# Designing a nanobody against a UspA domain protein

The nanobody covers a surface of helices, strands and loops on a UspA domain-containing protein from Okeania hirsuta, where methionines and aromatic rings lie among charged side chains. All structures and outcomes here are model predictions, untested by experiment.

Target sequence: MKNILVPTDFSDYSEYALQAAIKFARKISGQIYLYHRIHLHPDWNIFTDEEKACHPNLLKKEEEMMAEFSKVIDRNMHSGFVSTPFILLEI

Starting nanobody: QVQLVESGGGLVQAGGSLRLSCAASGITVSRYIMAWYRQDPGKQRALVARIFINGNTYYDDSVKGRFTISRDNAKNTVHLQMNSLKPEDTAVYYCNAGGFYYPENYWGQGTQVTVSS

Here is the predicted structure of the unmutated complex.
């Protein structure tokens, strides 16, 4: 199975690119990984819930991004392809 | 090693209910995007329901109001409550774990759900 990494900034143009990638992935039976680059904390992915609670502005930023991912995925679900969203954290 | 083990499938009459369970080892379900997919013979797997790390959920239109995905962090399990089952819900159901911070993707072996009229 071939993995296709698709960046998004949640804009209409990035979603057009996603739709093109879905058509390509369907042809080659590929899987799409939708990602967004965000600056949180360098250790965000290893923080405990207690440690994250010390950064409420970053929690809110992550929550808002996660809501945007959900919207993009929902609009493109008809594709039948697996889409696994993830964050690429910037150190 | 990461392992996802589905259970709770079986034969049920139309209008009945089933509760699917996915026991995870090697990962903590609260740090992964957990999902249920279904597969019909000769078709690609299709997303049924997804629960994000923050608890937000997503459902395919065909199952909204009938199916509920939930997560039990203490038991490290994910569930799919399937109510008002229809013959069209007959499929193999797979548990999936997707990485949120890294491109990881893990699958269970699947559990058969068969809904008879």
């Amino acid at each position: 199975m071939k993995n296709i990494l698709v960046p998004t900034d949640f804009s209409d143009y990035s979603e057009y690119a996603l739709q093109a990638a879905i058509k390509f992935a369907r042809k080659i039976s590929g899987q799409i990984y939708l990602y967004h680059r965000i600056h949180l904390h360098p250790d965000w992915n290893i923080f405990t819930d207690e440690e994250k609670a010390c950064h409420p502005n970053l929690l809110k930023k992550e929550e808002e991004m996660m809501a945007e991912f959900s919207k993009v995925i929902d609009r493109n679900m008809h594709s039948g392809f697996v889409s696994t969203p993830f964050i690429l954290l910037e150190i | 090693q990461v392992q996802l083990v589905e259970s709770g499938g079986g034969l049920v009459q139309a209008g009945g209910s089933l509760r699917l369970s996915c026991a995870a080892s090697g990962i903590t379900v609260s740090r992964y995007i957990m999902a249920w997919y279904r597969q019909d013979p000769g078709k690609q797997r299709a997303l049924v329901a997804r629960i994000f790390i923050n608890g937000n959920t997503y459902y395919d239109d065909s199952v909204k109001g009938r199916f509920t995905i939930s997560r039990d962090n203490a038991k490290n399990t994910v569930h799919l409550q399937m109510n008002s089952l229809k013959p069209e819900d007959t499929a193999v159901y797979y548990c999936n774990a997707g990485g949120f911070y890294y491109p990881e993707n893990y699958w269970g072996q699947g559990t058969q759900v068969t809904v008879s009229s």

Numbering is sequential along each chain, not by an antibody scheme. Each mutant is built from, and compared with, the parent sequence, meaning the best nanobody so far.

## 1. Tyr101 to Trp

In CDR3, Tyr101 touches the target's Trp44, Asn45, Ile87 and Leu89 and hydrogen-bonds to Lys52 and Glu62. What does Trp do here?

Predicted affinity decreases, and the parent stays. The complex cannot be modelled reliably, but losing the hydroxyl may cost hydrogen bonds.

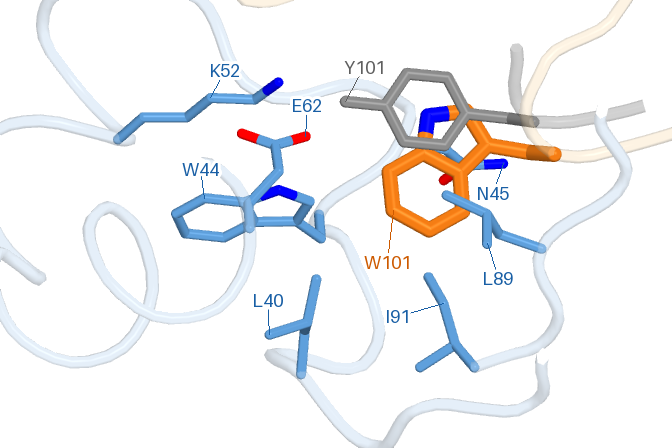
Tyr101 to Trp, old side chain gray and new orange, with target residues including Trp44, Lys52 and Glu62 in blue. Only one of the repeated predictions is pictured each time, with dashes for its possible hydrogen bonds; the text goes by what most predictions agree on, which may be fewer bonds.

## 2. Ile33 to Tyr, Tyr101 to Ile

CDR1's Ile33 rests on the target's Pro85, while Tyr101 reaches Trp44 and Glu62. What if they trade side chains?

Predicted affinity decreases sharply, so the parent is kept. No dependable structure emerges. Ile101 lacks both ring and hydroxyl, though Tyr33 could also be responsible.

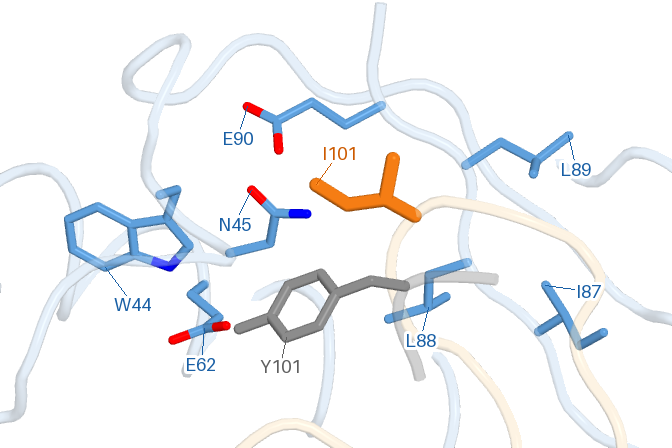
Tyr101 to Ile, with target Trp44, Asn45, Glu62 and Ile87.

## 3. Asn54 to Arg, Asn56 to Ser

In CDR2, Asn54 hydrogen-bonds to the target's Glu63 and touches Met66, while Asn56 has no lasting partner. How do Arg and Ser fare?

The pair is expected to reduce affinity and is dropped. Arg might seem to suit a glutamate neighbor, but the placement is uncertain and the cause unknown.

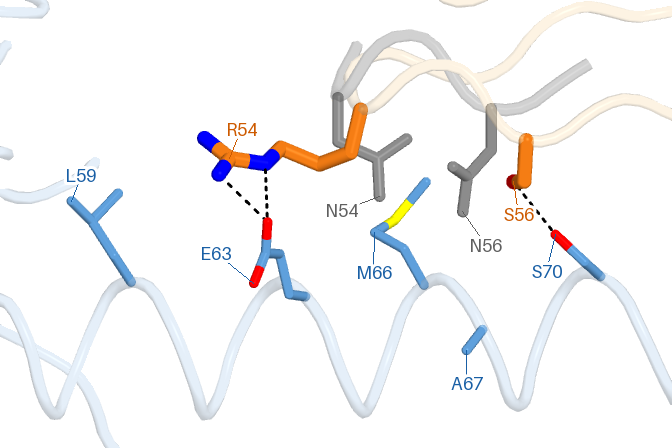
Asn54 to Arg and Asn56 to Ser, with target Glu63, Met66 and Ser70.

## 4. Phe52 to Lys

CDR2's Phe52 lies against the target's Ser70 and Ile73. What happens with Lys?

Predicted affinity decreases steeply, and Phe stays. There is no trustworthy structure, but a flexible, charged chain probably covers this largely nonpolar patch poorly.

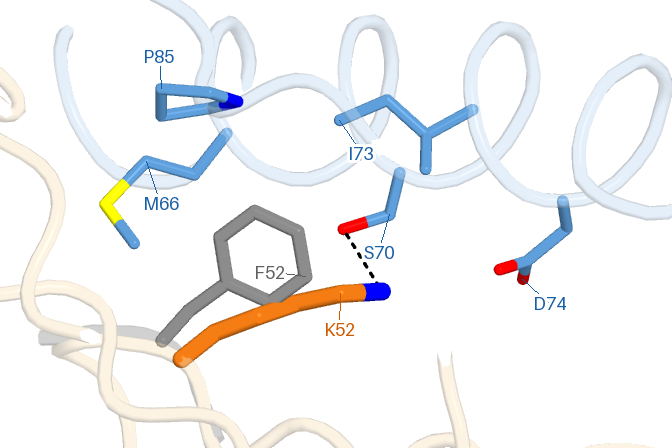
Phe52 to Lys, with target Met66, Ser70 and Ile73.

## 5. Phe100 to Pro, Tyr102 to Phe

CDR3's Phe100 touches the target's Glu62, Met65, Met66 and Ile87, and forms a backbone hydrogen bond with Ile87. Tyr102 hydrogen-bonds to the target's Asn45. What do Pro and Phe bring?

Together they are expected to reduce affinity, leaving the parent in place. The binding geometry is unresolved. Pro has no backbone NH and Phe no hydroxyl, so either could remove a hydrogen bond.

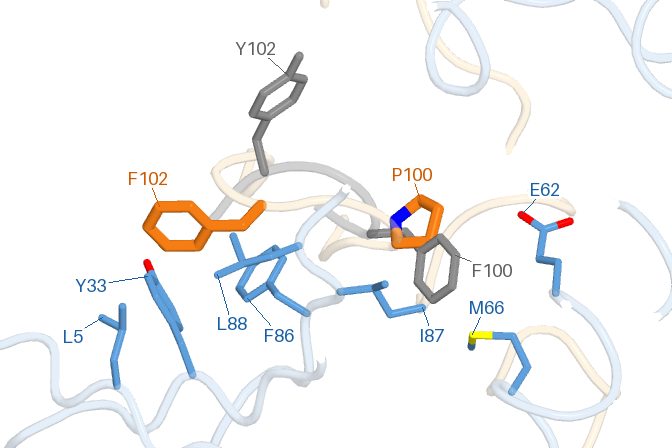
Phe100 to Pro and Tyr102 to Phe, with target Tyr33, Met66 and Ile87.

## 6. Tyr58 to Lys, Phe100 to Met

CDR2's Tyr58 meets the target's Asp74 and Met77, and Phe100 lies by Met65 and Met66. What follows from replacing both rings?

Predicted affinity decreases, and neither mutation is kept. With no reliable model of the complex, poorer packing at either site is only a guess.

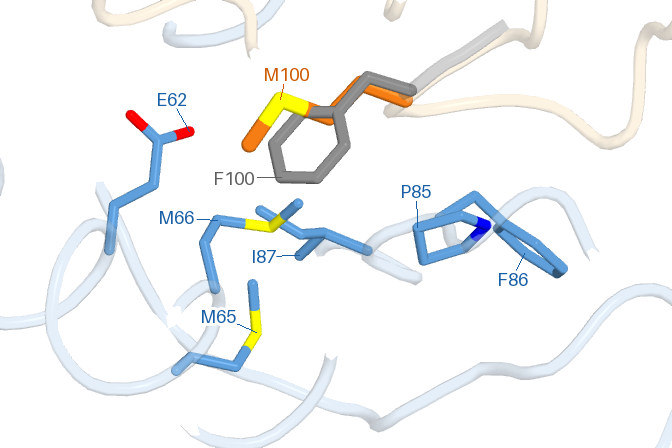
Phe100 to Met, with target Met65, Met66 and Ile87.

## 7. Ile53 to Leu

CDR2's Ile53 only grazes the target's Met66. Does its isomer behave differently?

The mutation is expected to enhance affinity, and this mutant becomes the parent sequence. Leu53 settles against Met66, perhaps because branching farther from the backbone improves the fit. The gain comes although the nanobody's Leu47 and Tyr58 lose contact with the target's Met77.

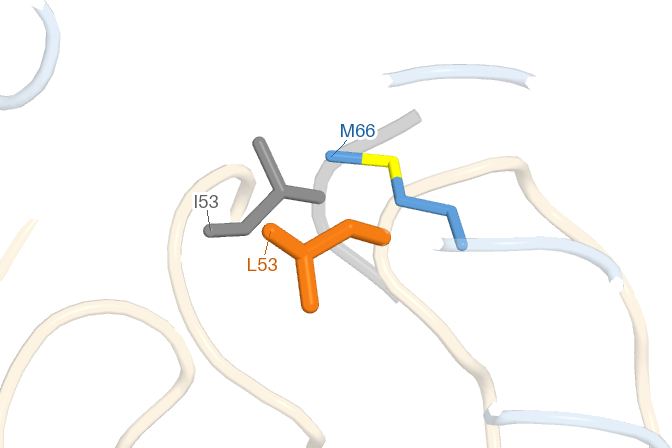
Ile53 to Leu, with target Met66.

## 8. Asn54 to Phe

Asn54 now just brushes the target's Met66 and Ala67. What does Phe do there?

Predicted affinity decreases greatly, so Asn remains. Phe54 makes fuller contact, with the target's Glu62, Glu63 and Met66, but may shield the carboxylates from water without offering a hydrogen bond.

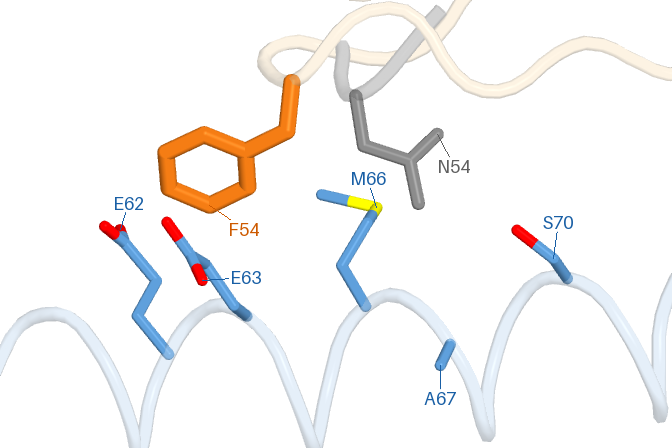
Asn54 to Phe, with target Glu62, Glu63 and Met66.

## 9. Gly98 to Phe

CDR3's Gly98 makes glancing contact with the target's Pro85. What does adding a ring do?

It is expected to reduce affinity substantially and is discarded. Phe98 reaches the target's Tyr33 and Thr84, but the nanobody's Asn105 loses its hydrogen bond to the target's Gln31. The bulk may displace the loop.

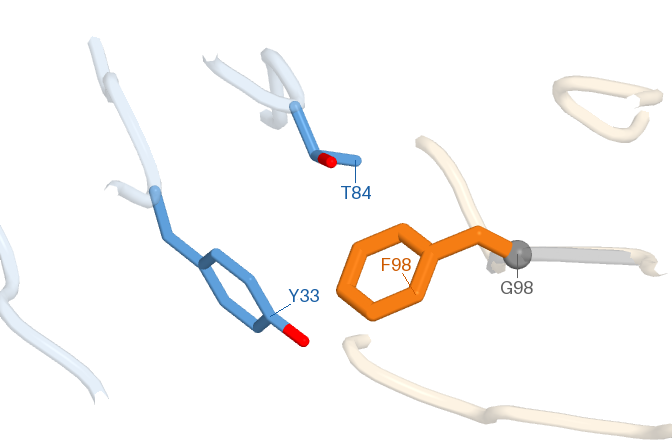
Gly98 to Phe, the old binder laid onto the new pose, with target Tyr33 and Thr84.

## 10. Gly99 to Ser, Phe100 to Leu

Gly99 shares a backbone hydrogen bond with the target's Phe86, and Phe100 touches Met65, Met66 and Phe69. How do Ser and Leu compare?

Predicted affinity decreases sharply, and the parent stands. No credible arrangement is found. Ser might strain the backbone, or Leu might underfill the ring's space.

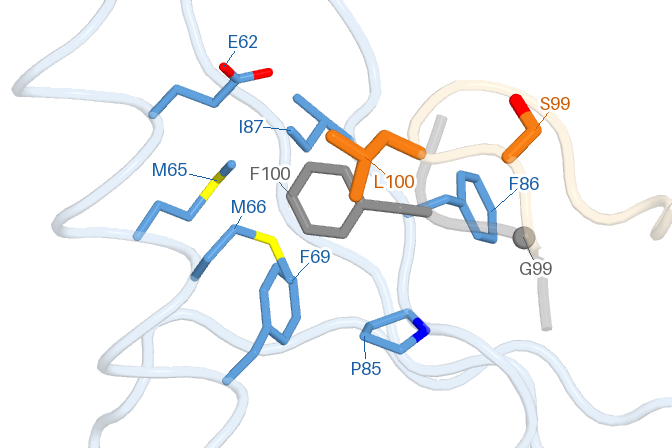
Gly99 to Ser and Phe100 to Leu, with target Met66, Phe69 and Phe86.

## 11. Phe52 to Asp, Pro103 to Asp

Phe52 contacts the target's Met66, Phe69, Ser70 and Ile73, while CDR3's Pro103 leans on the target's Tyr33. What is the effect of two aspartates?

A large decrease in predicted affinity rules them out. The nanobody shifts, Asp103 finds no stable partner, and Asp52 sits near the target's Asp74. Lost packing and charge repulsion probably outweigh a new salt bridge from the nanobody's Arg31 to the target's Glu62.

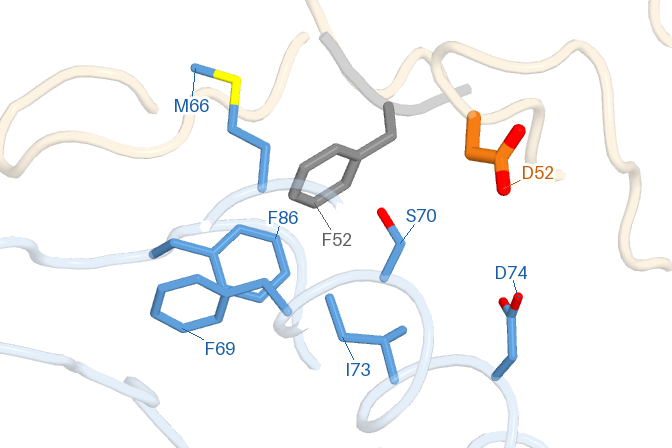
Phe52 to Asp, with target Phe69, Ile73 and Asp74.

## 12. Tyr58 to Ile, Tyr59 to Phe

Tyr58 now touches the target's Asp74 and His78, and Tyr59 has no consistent contact. What comes of Ile and Phe?

Predicted affinity increases, and both enter the parent sequence. Ile58 lies against the target's Ser70 and Ile73, while Phe59 skims Asp74 and Met77. In the framework, Leu47 regains the target's Met77 and Lys64 forms a salt bridge with Asp74. The nanobody may sit better along this helix, though the mutations' shares are not separated here.

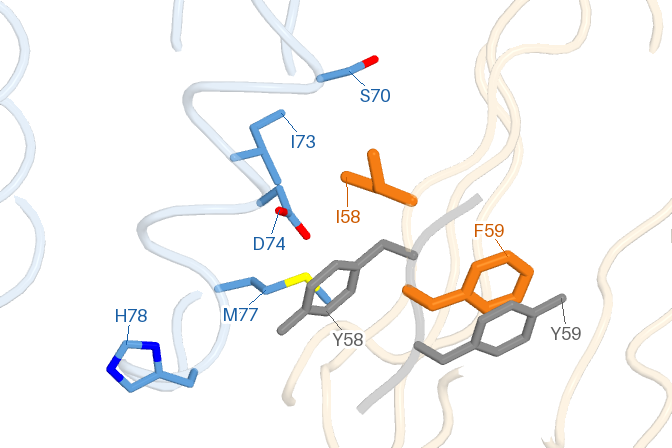
Tyr58 to Ile and Tyr59 to Phe, with target Ser70, Ile73, Asp74 and Met77.

## 13. Asn54 to Tyr, Asn105 to Ser

Asn54 rests against the target's Met66. CDR3's Asn105 hydrogen-bonds to the target's Gln31 and touches Tyr33. How do Tyr and Ser perform?

They are expected to enhance affinity and are carried forward. Ser105 holds no steady contact. Tyr54 touches the target's Glu62, Glu63 and Met66, as Phe54 did, but also hydrogen-bonds to Glu62. The hydroxyl may make the difference, although Ser105 and the changed parent prevent a clean comparison.

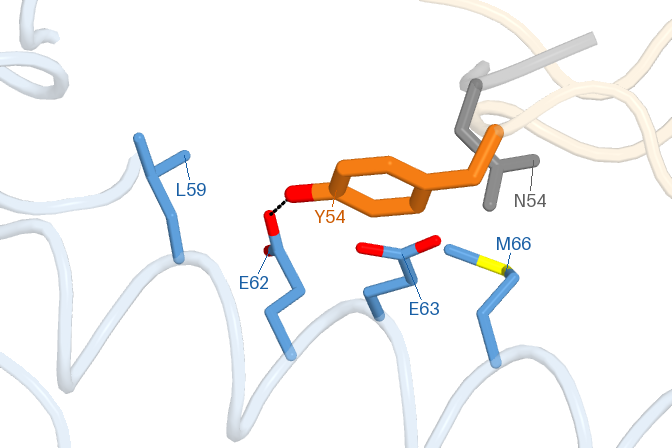
Asn54 to Tyr, with target Glu62, Glu63 and Met66.

## 14. Leu53 to Asn, Gly99 to Ser

Leu53 covers the target's Met66, and Gly99 lightly touches Thr84, Pro85 and Phe86. What if both become polar?

Predicted affinity decreases steeply, so the parent is unchanged. Asn53 scarcely reaches Met66, and Ser99 only brushes Phe86. The nanobody's Phe52 and Phe100 also lose the target's Ile73 and Met65, respectively. Looser hydrophobic packing is a likely cause, and either mutation could contribute.

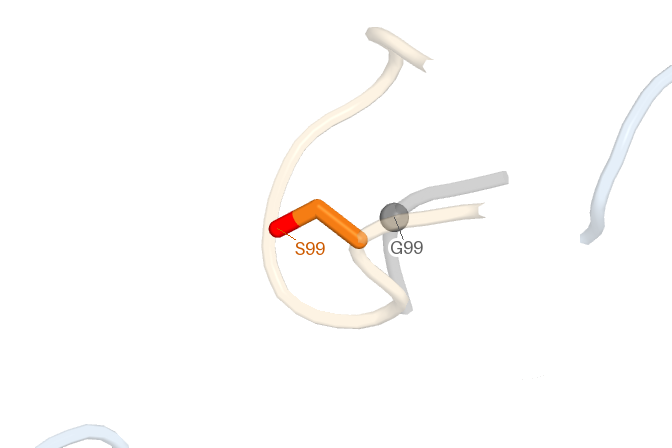
Gly99 to Ser, with no target residue close enough to be drawn.

## 15. Arg50 to Met

CDR2's Arg50 makes only faint contact with the target's Ile73, Val82, Ser83 and Thr84. What changes with Met?

Predicted affinity increases, giving a new parent sequence. Met50 nestles against Thr84, and framework Tyr37 gains a hydrogen bond to the backbone of the target's Val82. A neutral chain probably suits this uncharged patch better than an unpaired charge.

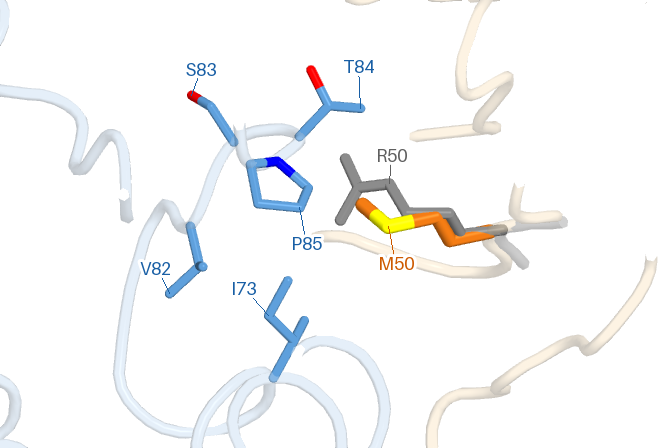
Arg50 to Met, with target Ile73, Val82 and Thr84.

## 16. Ile58 to Tyr

Ile58 now spans the target's Ser70, Ile73, Asp74 and Met77. What does restoring Tyr do?

It is expected to reduce affinity greatly, and Ile stays. Tyr58 hydrogen-bonds to Met77's backbone, but the nanobody's Ile33 loses the target's Thr84 and Pro85, and Tyr37 loses its bond to Val82. The larger ring may lever the nanobody away. Made alone, this reversal supports a contribution from Ile58 itself.

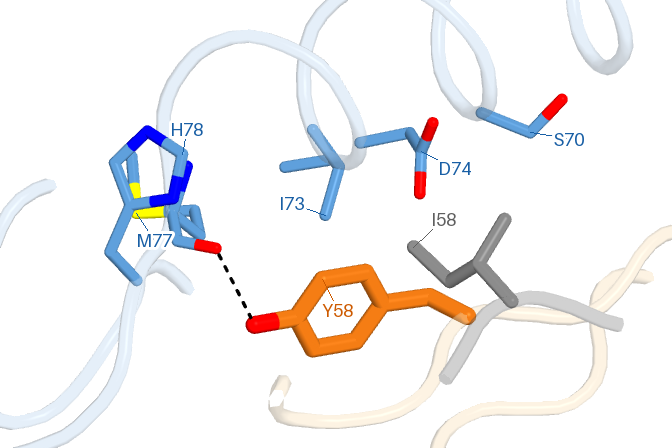
Ile58 to Tyr, with target Ile73, Asp74 and Met77.

## What the predictions favor

Mutant 15 is the best design, with far higher predicted affinity than the start and a confidently modelled interface. It carries Arg50 to Met, Ile53 to Leu, Asn54 to Tyr, Tyr58 to Ile, Tyr59 to Phe and Asn105 to Ser.

Final nanobody: QVQLVESGGGLVQAGGSLRLSCAASGITVSRYIMAWYRQDPGKQRALVAMIFLYGNTIFDDSVKGRFTISRDNAKNTVHLQMNSLKPEDTAVYYCNAGGFYYPESYWGQGTQVTVSS

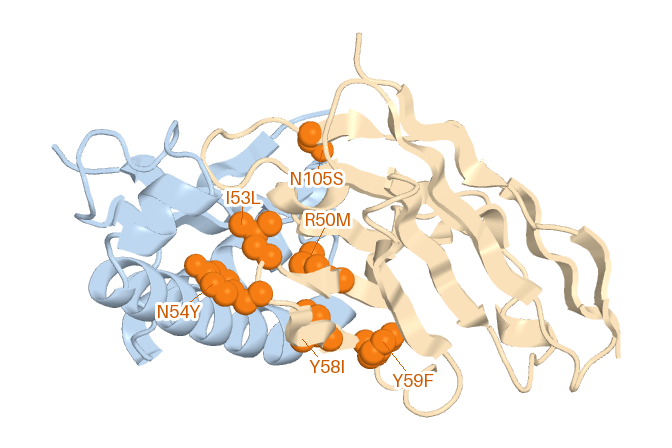
The final complex, target pale blue and nanobody pale orange, with side chains that differ from the start as orange spheres.

In CDR2, the predictions favor well-fitted nonpolar side chains: Met50 on the target's Thr84, aromatic Phe52 across Met66, Ser70, Ile73 and Pro85, Leu53 on Met66, and compact Ile58 between Ser70 and Met77. Beside the target's Glu62, they favor a ring that can hydrogen-bond, as the nanobody's Tyr54 and Tyr101 do.

In CDR3, they favor keeping Gly98 and Gly99 small and Phe100 against the target's Met65, Met66 and Phe69, with its backbone bonded to Ile87. The evidence for positions 99 and 100 comes only from paired mutations.

The predictions disfavor charge at nanobody position 52, Phe at 54, bulk at 58 or 98, and replacing Tyr101. Added contacts seem to count for little when they cover charges without pairing them or disturb the fit elsewhere.